# Nanobody mutations against a carrier domain-containing protein

Target, a carrier domain-containing protein from Gammaproteobacteria: MNEGQVIELVKEVLVSDLDEITLETELNEDNWDSLAVVTFIALVNEKYDVVFPADKAIMAETVKDLLI

Starting nanobody, numbered sequentially along its chain: QVQLVESGGGVVQPGRSLRLSCAASGSSFSLANMGWYRQAPGKQRELVASIIVVLDRINYADSVKGRFTISRDNSKNTMYLQMNSLKPEDTAVYYCYALYIWYDSSGNLQAEQYWGQGTQVTVSS

In silico complex, binder last:
Amino acid sequence: MNEGQVIELVKEVLVSDLDEITLETELNEDNWDSLAVVTFIALVNEKYDVVFPADKAIMAETVKDLLI
Amino acid sequence: QVQLVESGGGVVQPGRSLRLSCAASGSSFSLANMGWYRQAPGKQRELVASIIVVLDRINYADSVKGRFTISRDNSKNTMYLQMNSLKPEDTAVYYCYALYIWYDSSGNLQAEQYWGQGTQVTVSS
């Protein structure tokens, strides 16, 4: 996945209340909960046929950390 | 500890049907994402069908839409793949997959991904 693909997926997961998602956008316990992580991993599977490492998803602190 | 066991594979003629099952065993829990992948010789593993439980969404690969149906029976902790109108191109090892995400007793987010050992489906004259 490239930068644009990851940003687009995170936008879909964090639909409400965010005007702009960048690689520097913070992922924290307020926006990156179990529902968000499950949804992100599912979307990566659906769109790119990739099994995203779940440990990388739950440990991410910014959108950039999802570039693997 | 969750274990996933596939069954129902075999050798069939083109145009026939098979039903795959994936039984989950271990500690009682709800699966968050589950699905079927397949891998043909010399090819990469590809998604066939998935259930995203939290979104109540089912997704299919374009190559199987209209022919395959994914379903589940929560009382039996089992997922199914009904494969109709089978083609030689469907020949592959089929794997069930599950993702479980939970908060541990300390409130920390945890995740585990589980795979079955695979079941062979061969579609041949």

Every structure and effect described here is a computed prediction, not a measurement.

## 1. p.Arg57Tyr

The p.Arg57Tyr mutant is predicted to bind less tightly than the starting design. In the binder's CDR2, Arg57 forms a salt bridge with target Glu46, which neutral tyrosine cannot replace. The mutant has no reliable pose and is dropped.

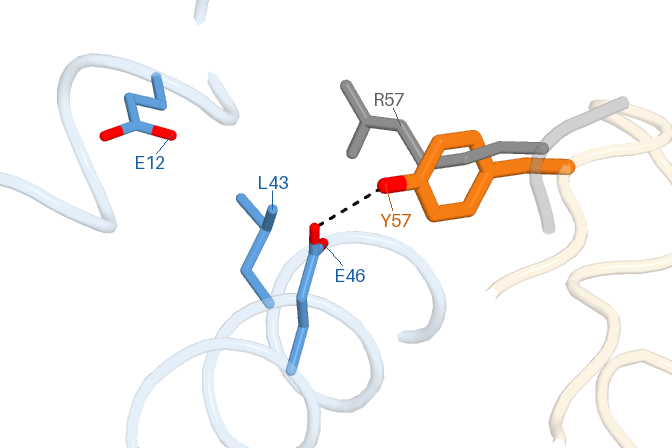
The p.Arg57Tyr mutation with target Glu12, Leu43 and Glu46, showing the old side chain in gray, the new in orange and target residues in blue. Each close-up shows one of several predicted models, with close polar atoms joined by dashes; a bond that most other predictions lack is treated as absent in the text.

## 2. p.Ile52Asp

In the prediction, p.Ile52Asp hurts binding badly. CDR2 Ile52 rests against target Ala42, whereas the aspartate mutant cannot be placed with confidence. A charge probably suits this nonpolar contact poorly, so isoleucine stays.

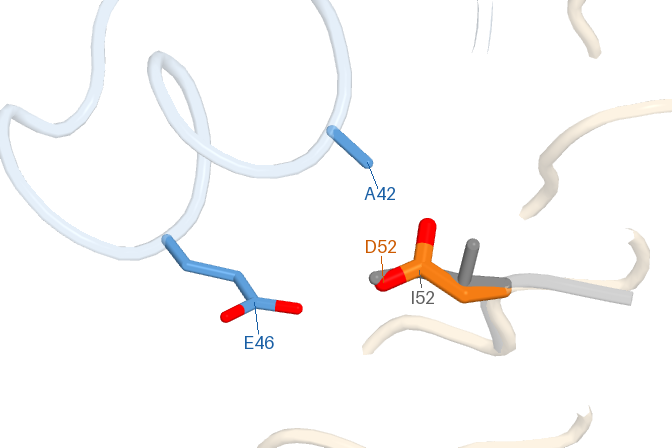
The p.Ile52Asp mutant laid onto the earlier pose, with target Ala42 and Glu46.

## 3. p.Ile52Thr + p.Asn59Tyr + p.Leu99Ala + p.Leu109Thr

The binder bearing these mutations is expected to engage the target far less tightly than the starting design. Originally, CDR2 Ile52 and Asn59 touch target Ala42 and Glu46, while CDR3 Leu99 meets target Ile41 and CDR3 Leu109 meets target Ser34 and Ile58. The mutant's pose is uncertain. Shrinking three hydrophobic side chains may be costly, but no single mutation can be blamed, and none is kept.

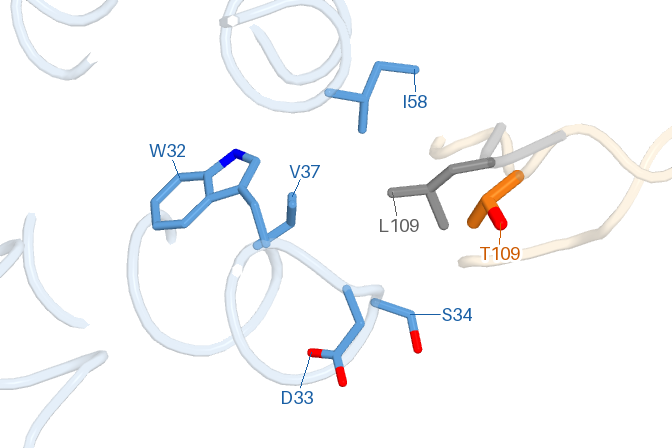
The p.Leu109Thr mutation laid onto the earlier pose, with target Trp32, Asp33, Ser34, Val37 and Ile58.

## 4. p.Ser50Asp

The sequence containing p.Ser50Asp binds far more tightly in the model and becomes the best design so far. CDR2 Ser50 has no steady contact, while aspartate lies against target Glu46, a pairing of like charges that hardly explains the gain.

The pose also shifts. Binder Asn33 now touches target Ala42 and hydrogen-bonds to its backbone and to target Asn45. Binder Ala32 leaves target Val38, and binder Tyr37 leaves target Asn45 and Val51. The benefit may come from this rearrangement.

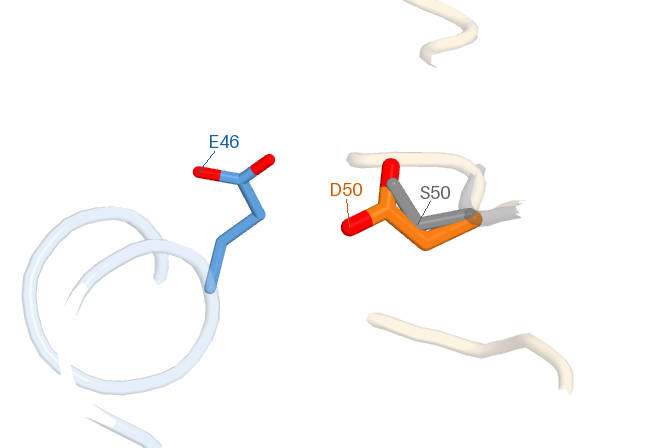
The p.Ser50Asp mutation with target Glu46, the old binder laid onto the new pose.

## 5. p.Leu109Phe

The p.Leu109Phe mutant is predicted to bind less tightly than the best design so far. Binder Leu109 now touches target Ala54 and Ile58. The larger ring adds target Val37, and binder Arg57 regains its salt bridge to target Glu46. These added contacts do not explain the loss, and leucine is retained.

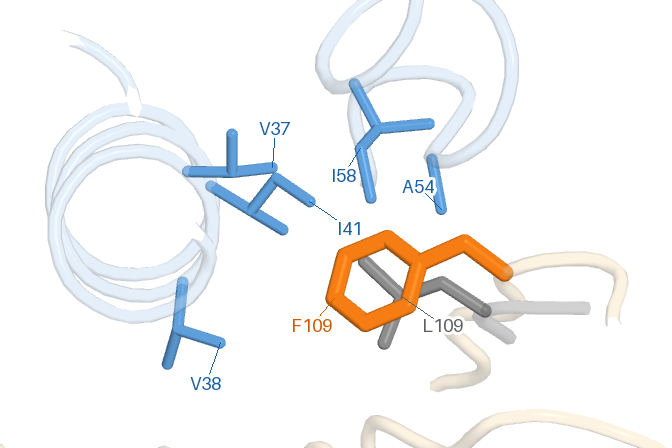
The p.Leu109Phe mutation with target Val37, Val38, Ile41, Ala54 and Ile58.

## 6. p.Asn33Thr + p.Asp50Glu + p.Leu55Phe + p.Leu109Val

Together, these mutations sharply reduce predicted binding. They alter binder Asn33 at target Ala42 and Asn45, binder Asp50 beside target Glu46, CDR2 Leu55 on target Thr39 and Leu43, and binder Leu109 on target Ala54 and Ile58. No dependable pose emerges and their effects cannot be separated. The set is discarded.

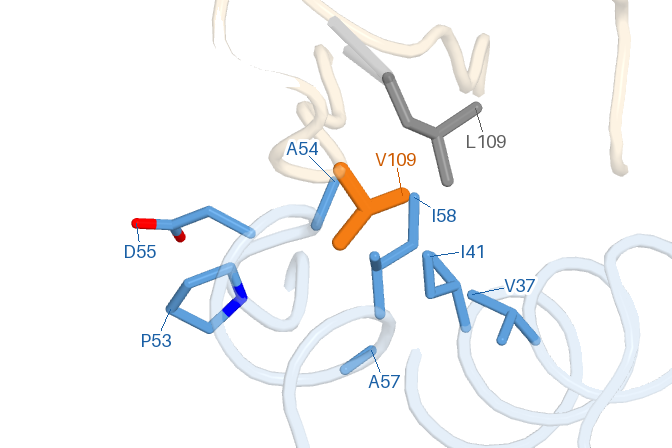
The p.Leu109Val mutation laid onto the earlier pose, with target Val37, Ile41, Pro53, Ala54, Asp55, Ala57 and Ile58.

## 7. p.Asn33Lys

The binder bearing p.Asn33Lys is expected to engage the target more tightly and becomes the best design so far. In CDR1, lysine keeps asparagine's hydrogen bond to target Asn45 but gives up target Ala42. Binder Tyr37 and Tyr97 gain hydrogen bonds to target Asp49 and Asn45, respectively, and binder Arg57 bridges to target Glu46. Binder Asp50 leaves that glutamate, and binder Val54 leaves target Leu35. Better charge matching along this acidic stretch is a plausible cause.

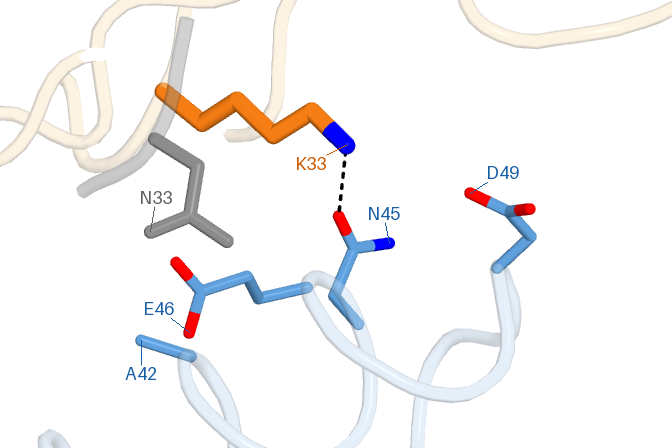
The p.Asn33Lys mutation with target Ala42, Asn45, Glu46 and Asp49.

## 8. p.Ile101Arg

The sequence containing p.Ile101Arg binds far more loosely in the model and is set aside. CDR3 Ile101 sits against target Val38 and Ile41, while the arginine mutant has no trustworthy pose. A long, charged side chain likely fits this hydrophobic patch poorly.

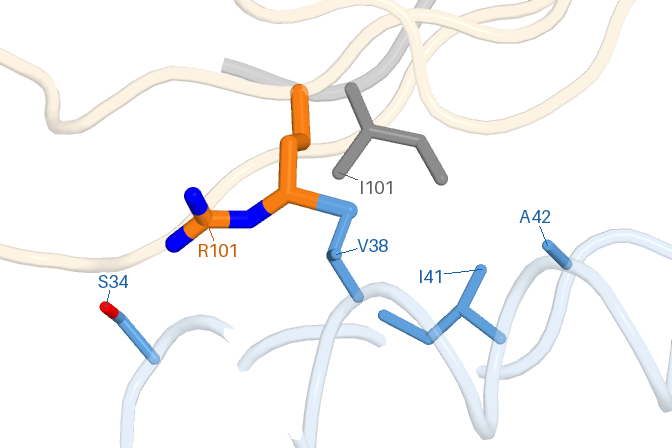
The p.Ile101Arg mutation with target Ser34, Val38, Ile41 and Ala42.

## 9. p.Leu99Tyr

The p.Leu99Tyr mutant is predicted to bind far less tightly than the best design so far. Binder Leu99 now lies against target Asn45 and Val51. With tyrosine the placement is uncertain, perhaps because a rigid ring needs more room. Leucine stays.

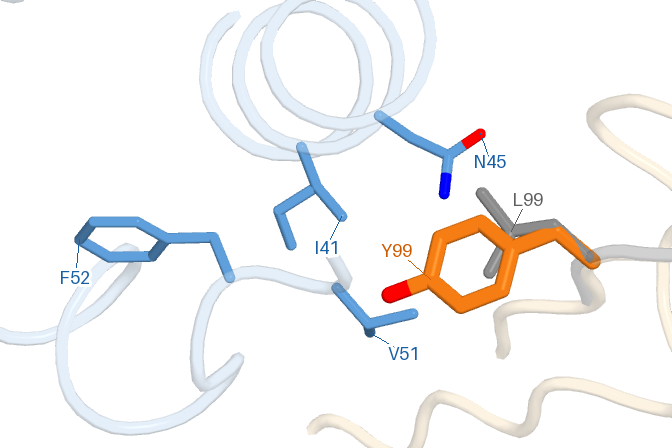
The p.Leu99Tyr mutant laid onto the earlier pose, with target Ile41, Asn45, Val51 and Phe52.

## 10. p.Ile101Leu

In the prediction, p.Ile101Leu greatly weakens binding, so it is not kept. Both binder side chains touch target Val38 and Ile41, leaving the loss unexplained by contacts. Isoleucine branches closer to the backbone than leucine, and that shape may matter here.

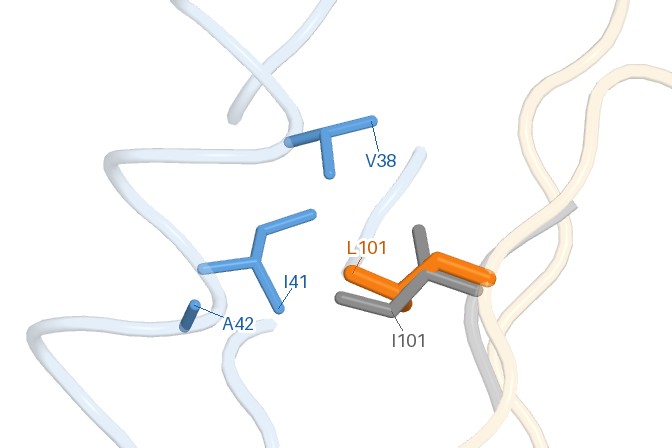
The p.Ile101Leu mutation with target Val38, Ile41 and Ala42.

## 11. p.Leu99Trp

The binder bearing p.Leu99Trp is expected to engage the target far less tightly and is dropped. Binder Leu99 fits against target Asn45 and Val51, but tryptophan, like tyrosine, yields no reliable pose. This again suggests limited room for an aromatic ring.

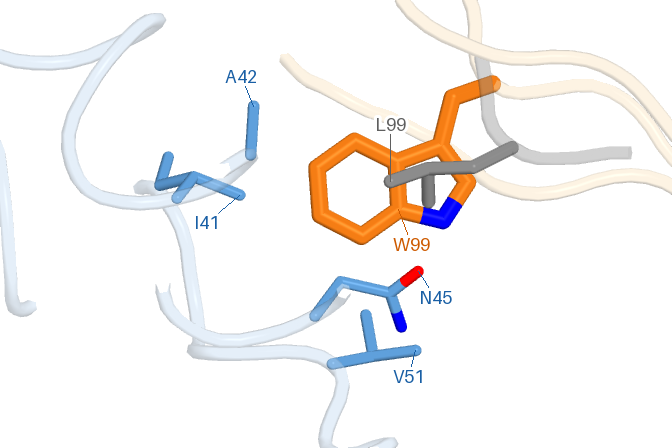
The p.Leu99Trp mutation with target Ile41, Ala42, Asn45 and Val51.

## 12. p.Leu55His

The sequence containing p.Leu55His binds far more loosely in the model and is not kept. Binder Leu55 touches target Leu43, whereas histidine touches and hydrogen-bonds to target Thr39. Binder Lys33 and Asp50 come against target Glu46, and hydrogen bonds from binder Tyr37 to target Asp49 and binder Asn59 to target Glu46 disappear. The new bond apparently cannot offset these losses and the like-charge pairing.

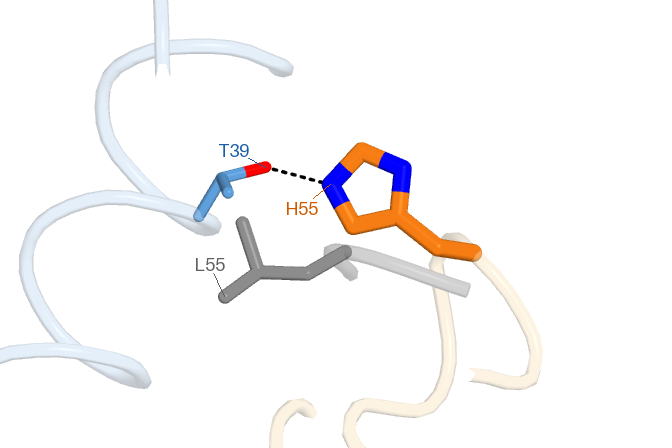
The p.Leu55His mutation with target Thr39, the old binder laid onto the new pose.

## 13. p.Leu109Ala

The p.Leu109Ala mutant is predicted to bind far less tightly than the best design so far. Binder Leu109 now spans target Val37, Ala54 and Ile58, and alanine reaches only the last two. A methyl group probably covers too little of this hydrophobic surface, so leucine stays.

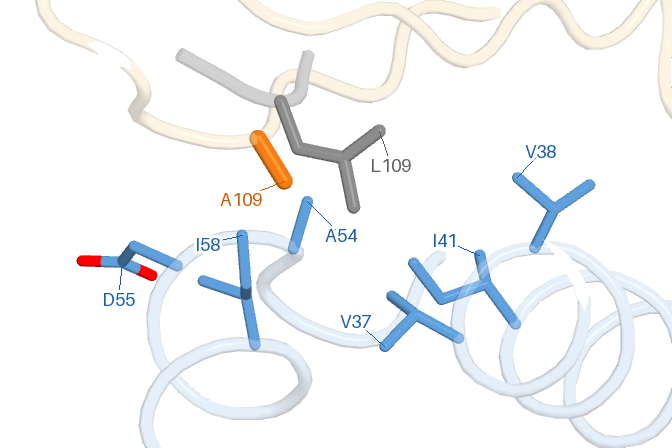
The p.Leu109Ala mutation with target Val37, Val38, Ile41, Ala54, Asp55 and Ile58.

## 14. p.Arg57Lys

In the prediction, p.Arg57Lys hurts binding, and arginine is retained. Binder Arg57 bridges target Glu12 and Glu46, while lysine holds only Glu12. Binder Asp50 returns to target Glu46, and binder Val54 regains target Leu35. Binder Tyr37 and Leu55 lose target Asp49 and Leu43, respectively. Arginine's broad charged group may be better at serving two carboxylates.

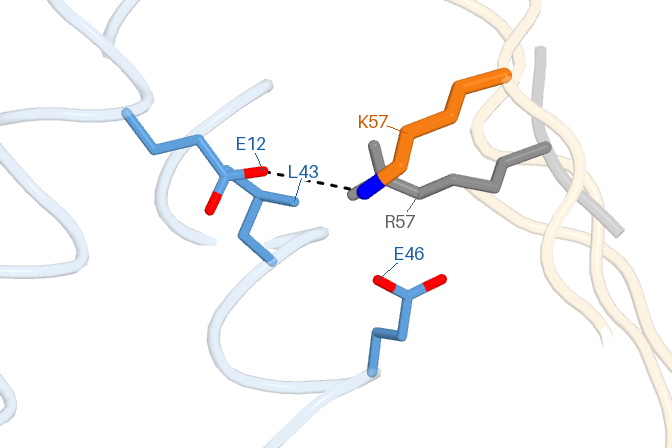
The p.Arg57Lys mutation with target Glu12, Leu43 and Glu46.

## 15. p.Tyr103Glu

The binder bearing p.Tyr103Glu is expected to engage the target less tightly and is set aside. CDR3 Tyr103 lies against target Ser34 and Ile58, whereas glutamate finds no lasting partner. Binder Asp50 again nears target Glu46, binder Tyr37 loses target Asp49, and binder Leu55 moves from target Leu43 to Thr39. Losing the ring's packing probably contributes.

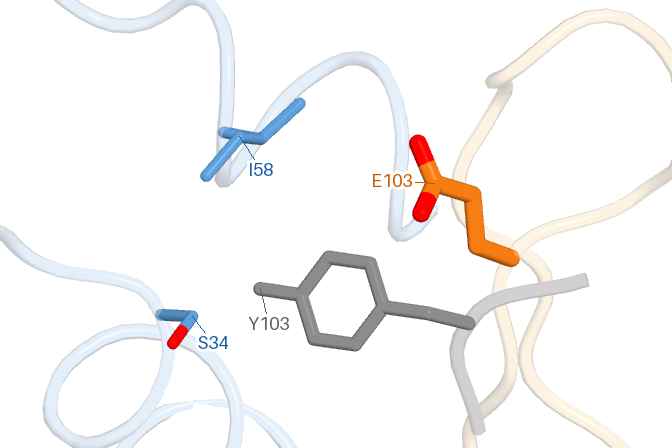
The p.Tyr103Glu mutation with target Ser34 and Ile58.

## 16. p.Arg57Asn

The sequence containing p.Arg57Asn binds far more loosely in the model and is dropped. Short, neutral asparagine forfeits the salt bridges to target Glu12 and Glu46 and makes no steady contact. Binder Asp50 approaches target Glu46, and binder Tyr103 loses target Ser34. Alongside tyrosine and lysine, this suggests the position benefits from a long, positively charged side chain.

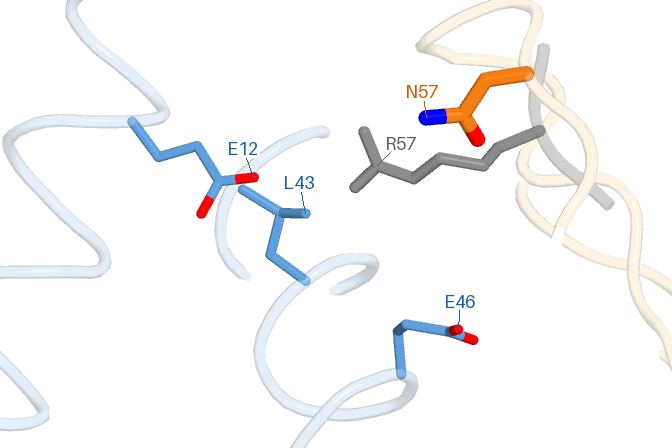
The p.Arg57Asn mutation with target Glu12, Leu43 and Glu46.

## 17. p.Asp50Ser + p.Tyr97Met + p.Ile101Val + p.Leu109Phe

This mutant is predicted to bind more tightly than the best design so far, and all its mutations are kept. Binder Asp50 has no steady contact, but the restored serine hydrogen-bonds to target Glu46. In CDR3, Met97 only grazes target Asn45, to which tyrosine hydrogen-bonds, and Val101 keeps target Val38 but loses Ile41. Binder Phe109 adds target Val38 to leucine's Val37, Ala54 and Ile58 contacts, plus a backbone-to-backbone hydrogen bond with target Asp55.

Binder Lys33 takes over the salt bridge to target Glu46 from binder Arg57, while binder Tyr37 and Leu55 lose target Asp49 and Leu43. Since p.Leu109Phe alone lowers predicted binding in an earlier background, the smaller Val101 may be making room for the ring. No mutation can be credited individually, however.

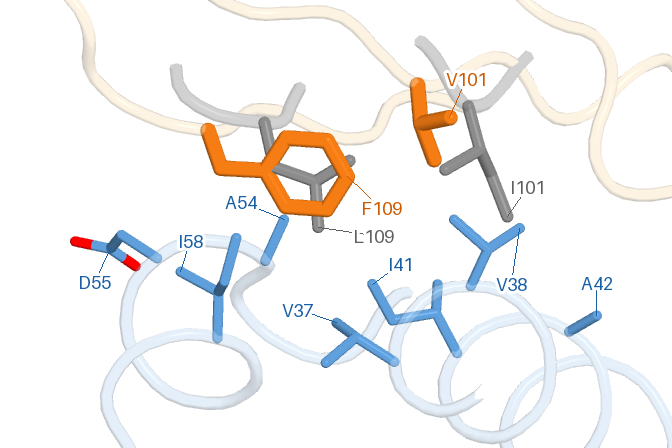
The p.Leu109Phe + p.Ile101Val mutations with target Val37, Val38, Ile41, Ala42, Ala54, Asp55 and Ile58.

## What the target wants

The last mutant is the best overall, with a confidently modelled interface and far tighter predicted binding than the start. Its net changes are p.Asn33Lys + p.Tyr97Met + p.Ile101Val + p.Leu109Phe.

Final sequence: QVQLVESGGGVVQPGRSLRLSCAASGSSFSLAKMGWYRQAPGKQRELVASIIVVLDRINYADSVKGRFTISRDNSKNTMYLQMNSLKPEDTAVYYCMALYVWYDSSGNFQAEQYWGQGTQVTVSS

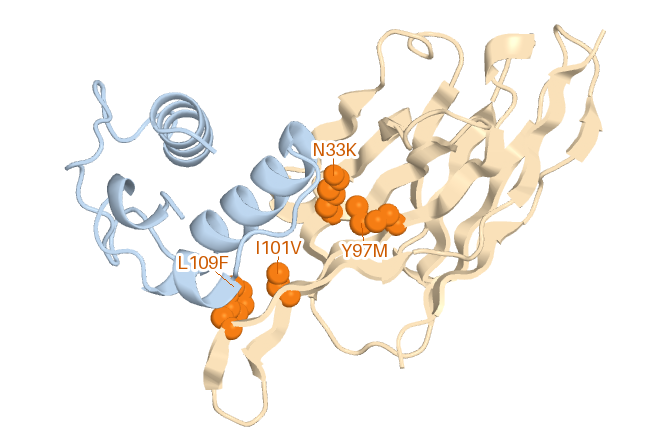
The final complex, with the target in pale blue, the binder in pale orange and side chains that differ from the start as orange spheres.

Around target Glu12, Asn45 and Glu46, the predictions favor positive charges and hydrogen-bond donors. Binder Lys33 and Arg57 supply the salt bridges, Ser50 and Asn59 bond to target Glu46, and binder Gln113 bonds to target Asn45. Nonpolar binder Ile52, Val54 and Leu55 pack along the same target helix.

Across target Val37, Val38, Ile41, Val51, Ala54 and Ile58, they favor closely fitted hydrophobic side chains on the binder: leucine at 99, a beta-branched residue at 101, tyrosine at 103, and leucine at 109, or phenylalanine in the final combination.

They disfavor aspartate at binder position 52, histidine at 55, replacing Arg57, large aromatics at 99, arginine or leucine at 101, glutamate at 103 and alanine at 109. The preferred residues at 50 and 109 appear to depend on the rest of the binder, so both are worth revisiting when their neighbors change.